User: How does this starting nanobody sit on its target, a YpoC-like domain-containing protein from Jeotgalibacillus?

Target (possibly a single domain): MSSHKITLTDRYRHPLFFKETALELPVNSSSEYNLFQPLFNPDLQASYLSEEKPWEDIKKWVPILVEEWKVIEKSLASLYQSRSLEARPLMIEGISIFYMMLYWGNGRPVDLSGWEESVNDLLITCVNVHERLSFVMTRPDSYFAFIQLREMIGELHKLISKHLIMANKKTPG

Starting nanobody: QVQLVESGGGLVQAGGSLRLSCAASGFTLSFAYAAWYRQAPGKEREWVAAILDGGSTTKYADSVKGRFTISRDNAKNTVYLQMNSLKPEDTAVYYCYVLTARSYWGQGTQVTVSA

In silico complex, binder last:
């Protein structure tokens, strides 16, 4: 396995997702879609290794995120039902999916450190995204954060899907 | 296929105005996410303004609020950026951007604001 050492730029620097600014990015990973090792891997691959920009091909990438969220959601529901202490890592993965859907759905790479300002620039957003995301980010291991995250992802998916349908109508000829 | 052609850039004195145009072909613009970005030499490309849904939803970067207006003309399938009270800091190449299933960029138009 080969890797590339990088230093995170400011927009990735958020302690919820990255404890250190030095990372190793995998090169030519055999995983079909590596979303979480590291977190935001497709965004990082585009930014540092000149790979495809997922925010420029949302028809491909949004379904990938949604399918992975379905797996994570089922695991989280089970963990909270059993009162397991292991929900936090999966909640962080789920929150990372929300960030990728949110920013890529608006044609932009993720902004983790500056999100409180940049989220105001986004037109394709769920209702009250700033307040709701702030709650989830502050209490990521809470059952109520899981419920809120699930609702936000579902709402955002519907909005992105609507835009894709409307924007793909053929020009009248 | 989608084509985006920007026009309207140029040299203008500080305090002046310019109107940028972005003519789209290959789809109906009225429902697409459309935006203007700009890139000054040596800087990262930055978002300036965006418009969604037949023009009823718009947003602006703080640095241009009150001075710039994004709009669209559905009959001409064109997005506009009206830039008033221009400052030297607005000097950049301005890019039209459209997001559908994929992203499309225009080639850019230069705006230069002299002191």
């Amino acid at each position: 396995m080969s890797s590339h050492k990088i230093t995170l730029t400011d927009r990735y620097r958020h302690p919820l997702f990255f404890k250190e600014t030095a990372l190793e990015l995998p090169v030519n990973s055999s995983s079909e879609y590596n979303l979480f090792q590291p977190l935001f891997n497709p965004d990082l691959q585009a930014s540092y290794l000149s790979e495809e920009k997922p925010w420029e091909d949302i028809k491909k990438w949004v379904p990938i995120l949604v399918e992975e969220w379905k797996v994570i959601e089922k695991s989280l529901a089970s963990l909270y039902q059993s009162r397991s202490l292991e929900a936090r890592p999966l909640m962080i993965e789920g929150i990372s999916i929300f960030y990728m859907m949110l920013y890529w759905g608006n044609g932009r790479p993720v902004d983790l450190s500056g999100w409180e300002e940049s989220v105001n620039d986004l037109l394709i957003t769920c209702v009250n995204v700033h307040e709701r995301l702030s709650f989830v980010m502050t209490r990521p291991d809470s059952y109520f954060a899981f419920i809120q995250l699930r609702e936000m992802i579902g709402e955002l998916h519907k909005l992105i899907s609507k835009h894709l349908i409307m924007a793909n109508k053929k020009t009248p000829g | 296929q989608v084509q985006l052609v920007e026009s309207g850039g140029g040299l203008v004195q500080a305090g002046g105005s310019l109107r940028l145009s972005c003519a789209a072909s290959g789809f109906t613009l009225s429902f697409a996410y459309a935006a203007w970005y700009r890139q000054a030499p040596g800087k990262e490309r930055e978002w300036v303004a965006a418009i969604l849904d037949g023009g009823s939803t718009t947003k602006y970067a703080d640095s241009v609020k009150g001075r710039f207006t994004i709009s669209r003309d559905n009959a001409k399938n064109t997005v506009y950026l009206q830039m008033n009270s221009l400052k030297p800091e607005d000097t950049a190449v301005y890019y039209c951007y459209v997001l559908t299933a994929r992203s499309y960029w225009g080639q850019g138009t230069q705006v230069t604001v002299s002191a």

Expert: All structures and binding outcomes here are computed, and none has been checked by experiment. Numbering is sequential along each chain, with no antibody scheme.

In CDR1, the binder's F31 rests on target M166, and Y33 on L123, I124 and H163. CDR2's L52 also meets L123, while framework W47 lies against D121. In CDR3, L99 contacts target N106 and H163, and A101 pairs its backbone with I58. Each round edits the best design so far, called the parent.

User: What do the binder edits S30E, A32F and T100G do in round 1?

Expert: S30 and A32 in CDR1 have no steady target contact, and T100 in CDR3 only grazes target I58, H163, L164 and A167. Predicted binding is weaker. The variant has no reliable pose, so the loss can't be traced to any one edit.

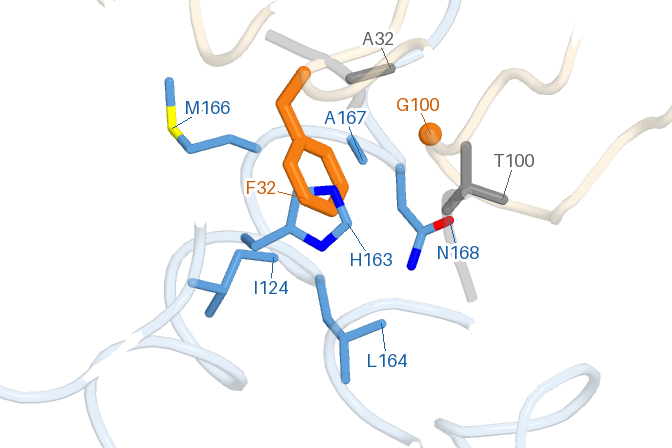
T100G and A32F, overlaid on the parent's pose near target I124, H163 and A167, with old side chains gray, new ones orange and target residues blue. The close-ups each come from a single predicted structure, whose polar contacts are dashed; the description keeps to bonds found in a majority of the models.

User: And A32F by itself?

Expert: It replaces a methyl group that makes no lasting contact with an aromatic ring. The result is a poorer predicted binder, again without a dependable pose. Perhaps the ring lacks room among this parent's side chains.

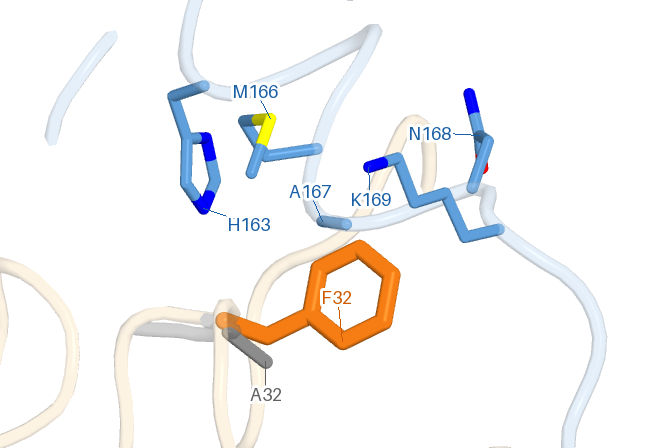
A32F, overlaid on the parent's pose beside target H163, M166 and A167.

User: Round 3 tries Y97S. What happens?

Expert: The binder's Y97, in CDR3, just brushes target G107. With serine, computed binding goes down and no convincing pose emerges. So light a contact hardly explains that, though the ring may also support the loop's shape.

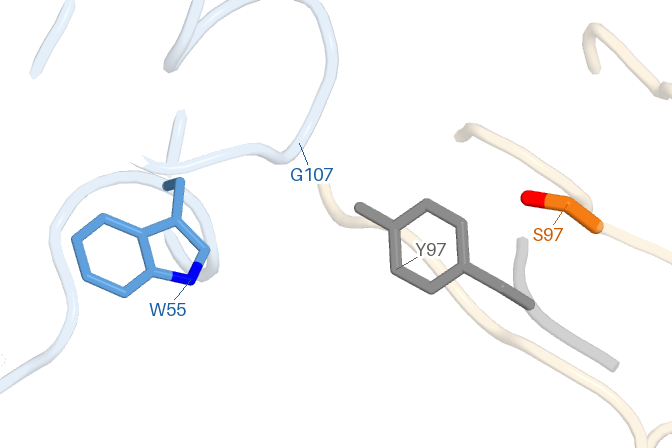
Y97S with target W55 and G107.

User: What about T100V?

Expert: The binder's T100 lightly touches target I58, H163, L164 and A167, and valine swaps its hydroxyl for a methyl. This design is predicted to bind worse. Its placement is uncertain, so contacts offer no explanation, but extra hydrophobicity at the same size brings no predicted benefit.

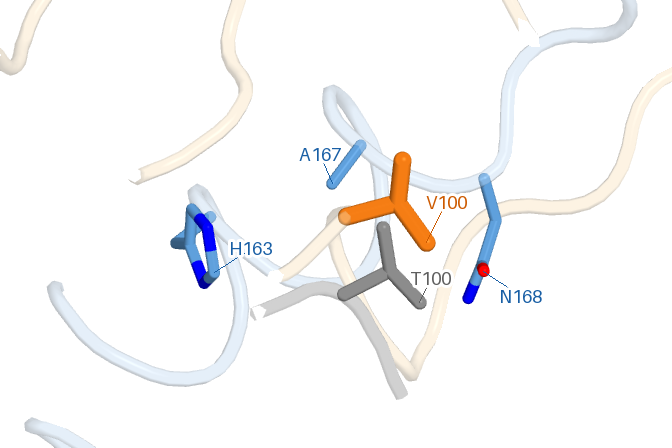
T100V, overlaid on the parent's pose near target H163, A167 and N168.

User: How do A32F, T100G and A101E fare together?

Expert: The binder's A32 has no steady partner and T100 only glancing ones, while A101 hydrogen-bonds to the backbone of target I58 and leans on target K59. Predicted affinity is lower. With no trustworthy pose, the effects can't be separated, and the starting design remains the parent.

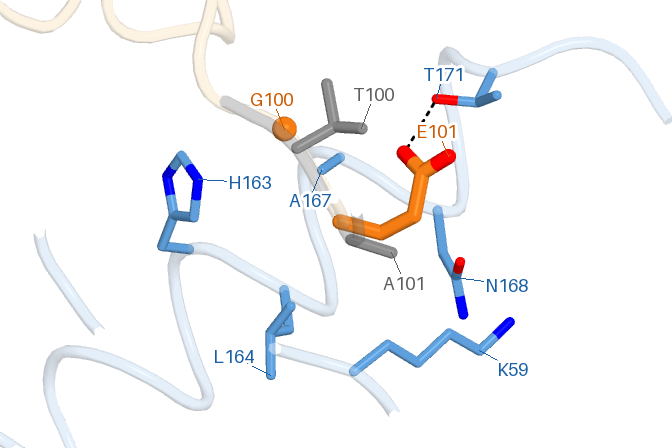
A101E and T100G near target K59, H163, L164 and A167.

User: Round 6 combines A32F, Y33L and A101E. How does that go?

Expert: Besides the idle A32 and the backbone-paired A101, this changes CDR1's Y33, which lies on target L123, I124 and H163. Predicted binding is much stronger, and this becomes the parent.

F32 now sits against target H163, M166 and A167, and L33 keeps only I124. E101 makes backbone hydrogen bonds with both I58 and target K59. The binder's W47 gains R108, while L99 leaves H163. Since A32F fares poorly in every design that retains Y33, the smaller leucine may make room for the ring, but neither Y33L nor A101E is tested alone.

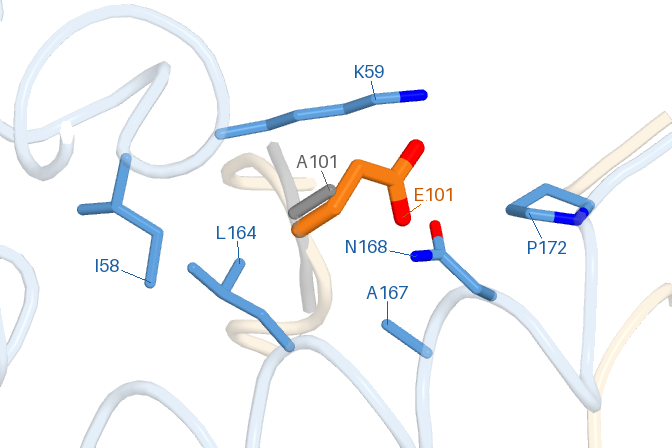
A101E beside target I58, K59 and N168.

User: What comes of G26I with E101W?

Expert: G26 in CDR1 skims target T171, and the binder's E101 pairs with the backbone of I58 and K59. Computed binding drops sharply, and no credible pose remains. Tryptophan removes a negative charge beside a target lysine and may crowd the backbone pairing, though G26I could contribute too.

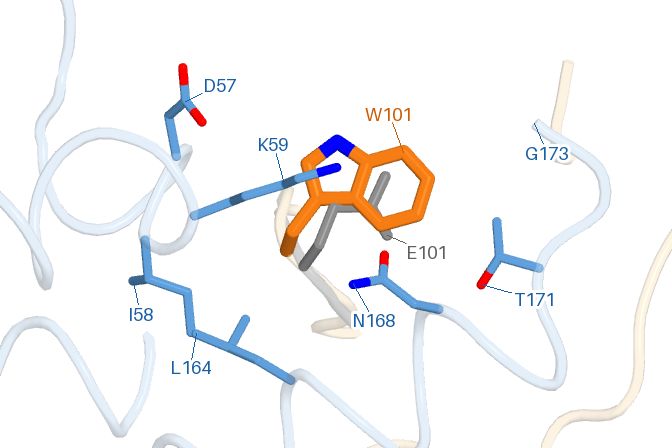
E101W near target D57, I58, K59 and N168.

User: And T100G with S103A, both in CDR3?

Expert: In this parent, T100's backbone hydrogen-bonds to target H163, and S103 lies against E56, paired backbone to backbone. The variant is a better predicted binder, so both edits carry forward.

A103 keeps the E56 contacts, which evidently need no hydroxyl, and G100 touches the target only lightly. The binder's E101 gains a salt bridge to target K59, Y97 a hydrogen bond to G107's backbone, and L52 a contact with I124. Meanwhile F32 loses H163 and M166, and L33 loses I124. The smaller residues may let CDR3 settle differently. That would depend on context, since T100G also appears in the poorer designs of rounds 1 and 5.

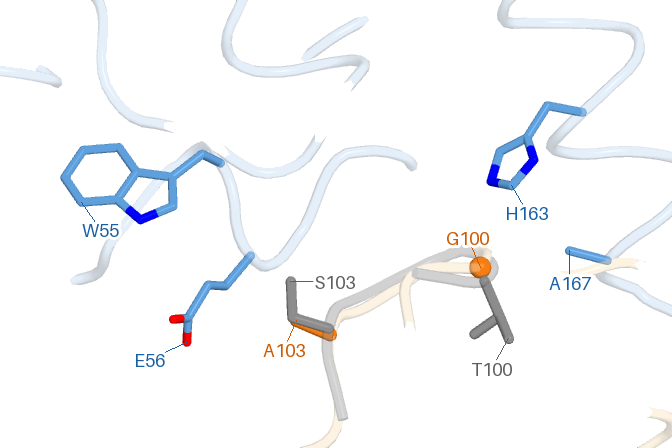
T100G and S103A with target W55, E56, H163 and A167.

User: What does G26Y do in round 9?

Expert: The binder's G26 has only that faint contact with target T171. Predicted affinity is higher with tyrosine, making this the new parent.

Y26 itself holds no steady target contact. Instead, the binder's F32 now nestles against I58, I124 and H163. Its F31 leaves M166, its own K59 leaves D121, and L99 loses a backbone hydrogen bond to H163. The effect seems indirect, perhaps a reshaping of CDR1 that seats F32 better.

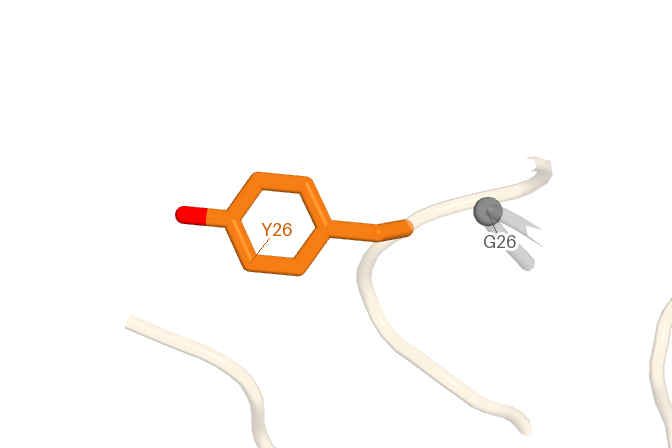
G26Y, with no target residue near enough to be drawn.

User: How about Y97L and E101P?

Expert: The binder's Y97 rests on target G107 and hydrogen-bonds to its backbone. E101 has its backbone pairing, the salt bridge to target K59 and a hydrogen bond to N168. The design is predicted to bind far worse, with no reliable pose. Leucine lacks the hydroxyl, and proline has neither a charge nor a backbone NH, so either edit could be responsible.

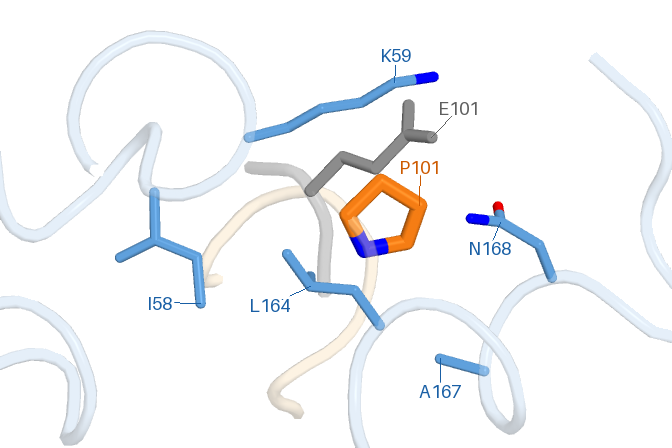
E101P near target I58, K59 and N168.

User: Round 11 brings F32Y, D53S and G100Y. What is the result?

Expert: The binder's F32 lies among target I58, I124, H163 and L164. D53 in CDR2 grazes M166 and A167, and G100 grazes I58 and L164. Computed binding goes down.

Y32 keeps the ring's contacts and adds a hydrogen bond to G105's backbone, S53 brushes H163 and M166, and Y100 reaches A167. However, the binder loses Y97's hydrogen bond to G107, E101's backbone bond to I58 and L99's contact with N106. Bulk at position 100 may displace CDR3, though the edits aren't separated.

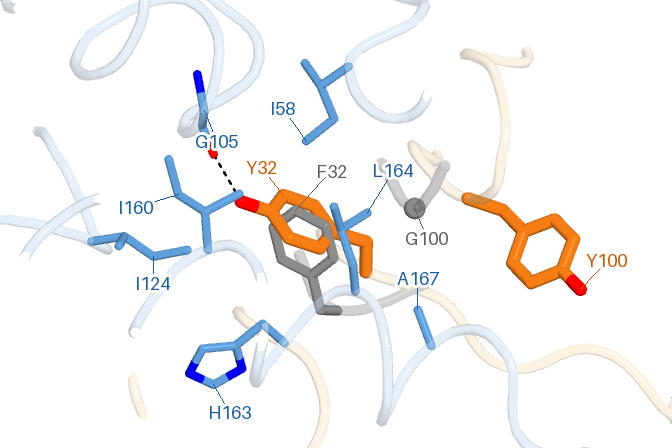
F32Y and G100Y among target I58, G105, I124, H163 and A167.

User: What happens with I51T and Y97L?

Expert: I51 in CDR2 is only just in reach of target L123, while Y97 holds its hydrogen bond to G107. This is a much poorer predicted binder. T51 has no steady contact, L97 merely skims N106, and the binder's L33 loses N106. Leucine probably can't replace tyrosine's reach and hydroxyl, though a polar residue at 51 might also disturb the nanobody's own packing.

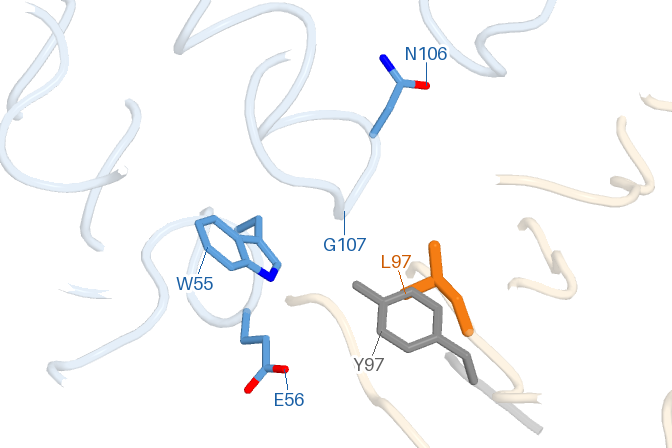
Y97L with target W55, E56, N106 and G107.

User: And F32I alone?

Expert: The binder's F32 spans target I58, I124, H163 and L164. With isoleucine, predicted binding is weaker. I32 retains I58, H163 and L164 but misses I124, and the binder's K59 returns to D121. The shorter, branched side chain probably fills this largely hydrophobic site less completely than a ring.

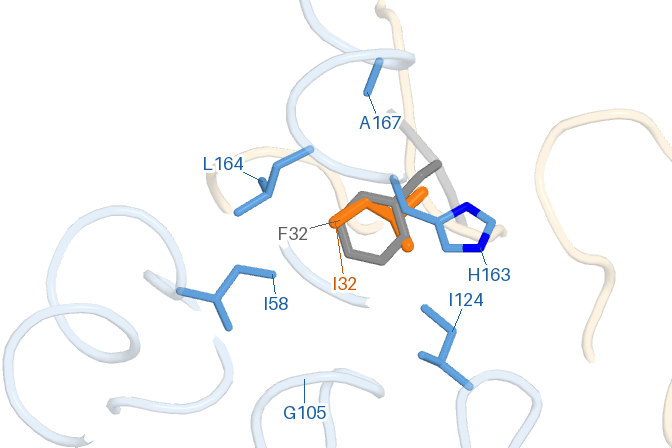
F32I among target I58, I124, H163 and L164.

User: What do D53E and R102S do?

Expert: The binder's D53 makes slight contact with target M166 and A167, and R102 in CDR3 lies against D57. Predicted affinity is lower. E53 reaches H163 and hydrogen-bonds to it, but the binder's L52 loses H163 and F32 loses L164. S102 only brushes E56 and D57. Removing a positive charge beside those acidic residues may be costly, or E53 may nudge its neighbours aside.

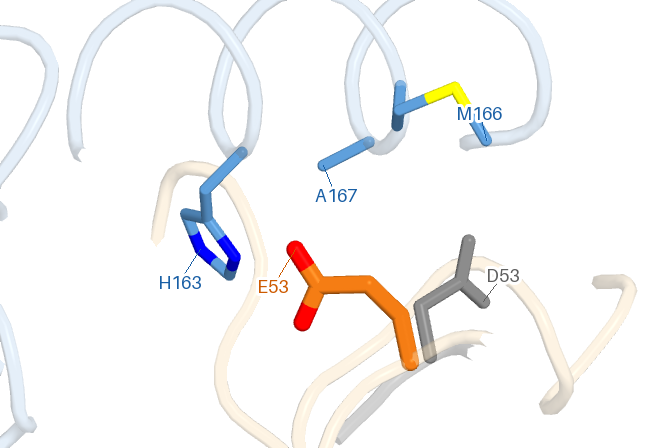
D53E beside target H163, M166 and A167.

User: How does S30Y with Y97S turn out?

Expert: The binder's S30 now hydrogen-bonds to the backbone of target A167 and touches N168, and Y97 bonds to G107. The variant is predicted to bind worse. Y30 spreads over M166, A167 and K170 without serine's hydrogen bond, and S97 has no steady contact. Again F32 loses L164 and L52 loses H163. Giving up the bonds to the target's backbone probably outweighs the added packing, and Y97S already lowers computed binding alone in round 3.

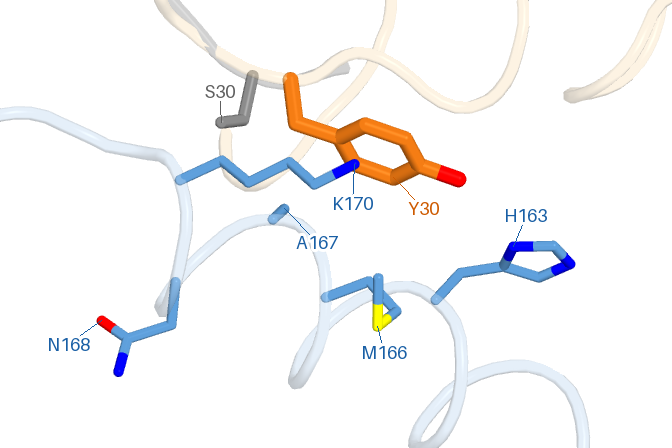
S30Y near target M166, A167, N168 and K170.

User: Which design is best overall, and what does this target want?

Expert: The round 9 design, carrying G26Y, A32F, Y33L, T100G, A101E and S103A. It has a confidently modelled interface and is predicted to bind far better than the start.

Its sequence: QVQLVESGGGLVQAGGSLRLSCAASYFTLSFFLAAWYRQAPGKEREWVAAILDGGSTTKYADSVKGRFTISRDNAKNTVYLQMNSLKPEDTAVYYCYVLGERAYWGQGTQVTVSA

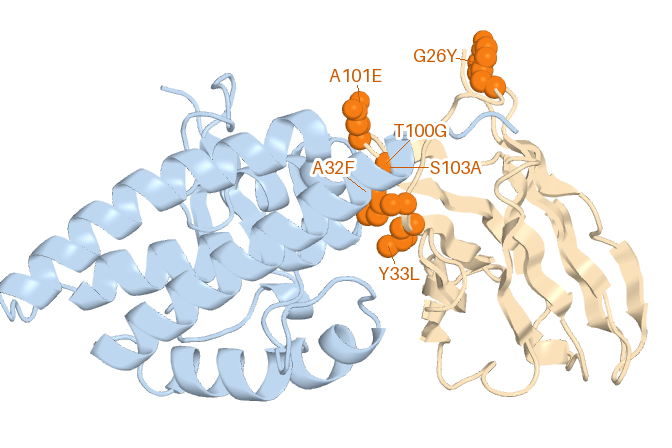
The whole final complex, with the target pale blue, the binder pale orange and side chains that differ from the start as orange spheres.

The predictions favor phenylalanine at binder position 32, filling the site formed by target I58, I124, H163 and L164, accompanied by the smaller leucine at 33. Leucines at 52 and 99 extend the packing to target L123 and N106. Tyrosine at 26 seems to help indirectly.

In CDR3, they favor backbone pairing with target E56, I58 and K59, with small residues at 100 and 103. Charges are complementary, with glutamate at 101 facing target K59 and arginine at 102 beside D57. Tyrosine at 97 and serine at 30 supply hydrogen bonds to the target backbone at G107 and A167.

They argue most clearly against replacing Y97, shortening F32 to isoleucine, or introducing F32 alone beside Y33. Bulky residues at 100 or 101 and proline at 101 also look unfavorable, though those are tested only alongside other edits.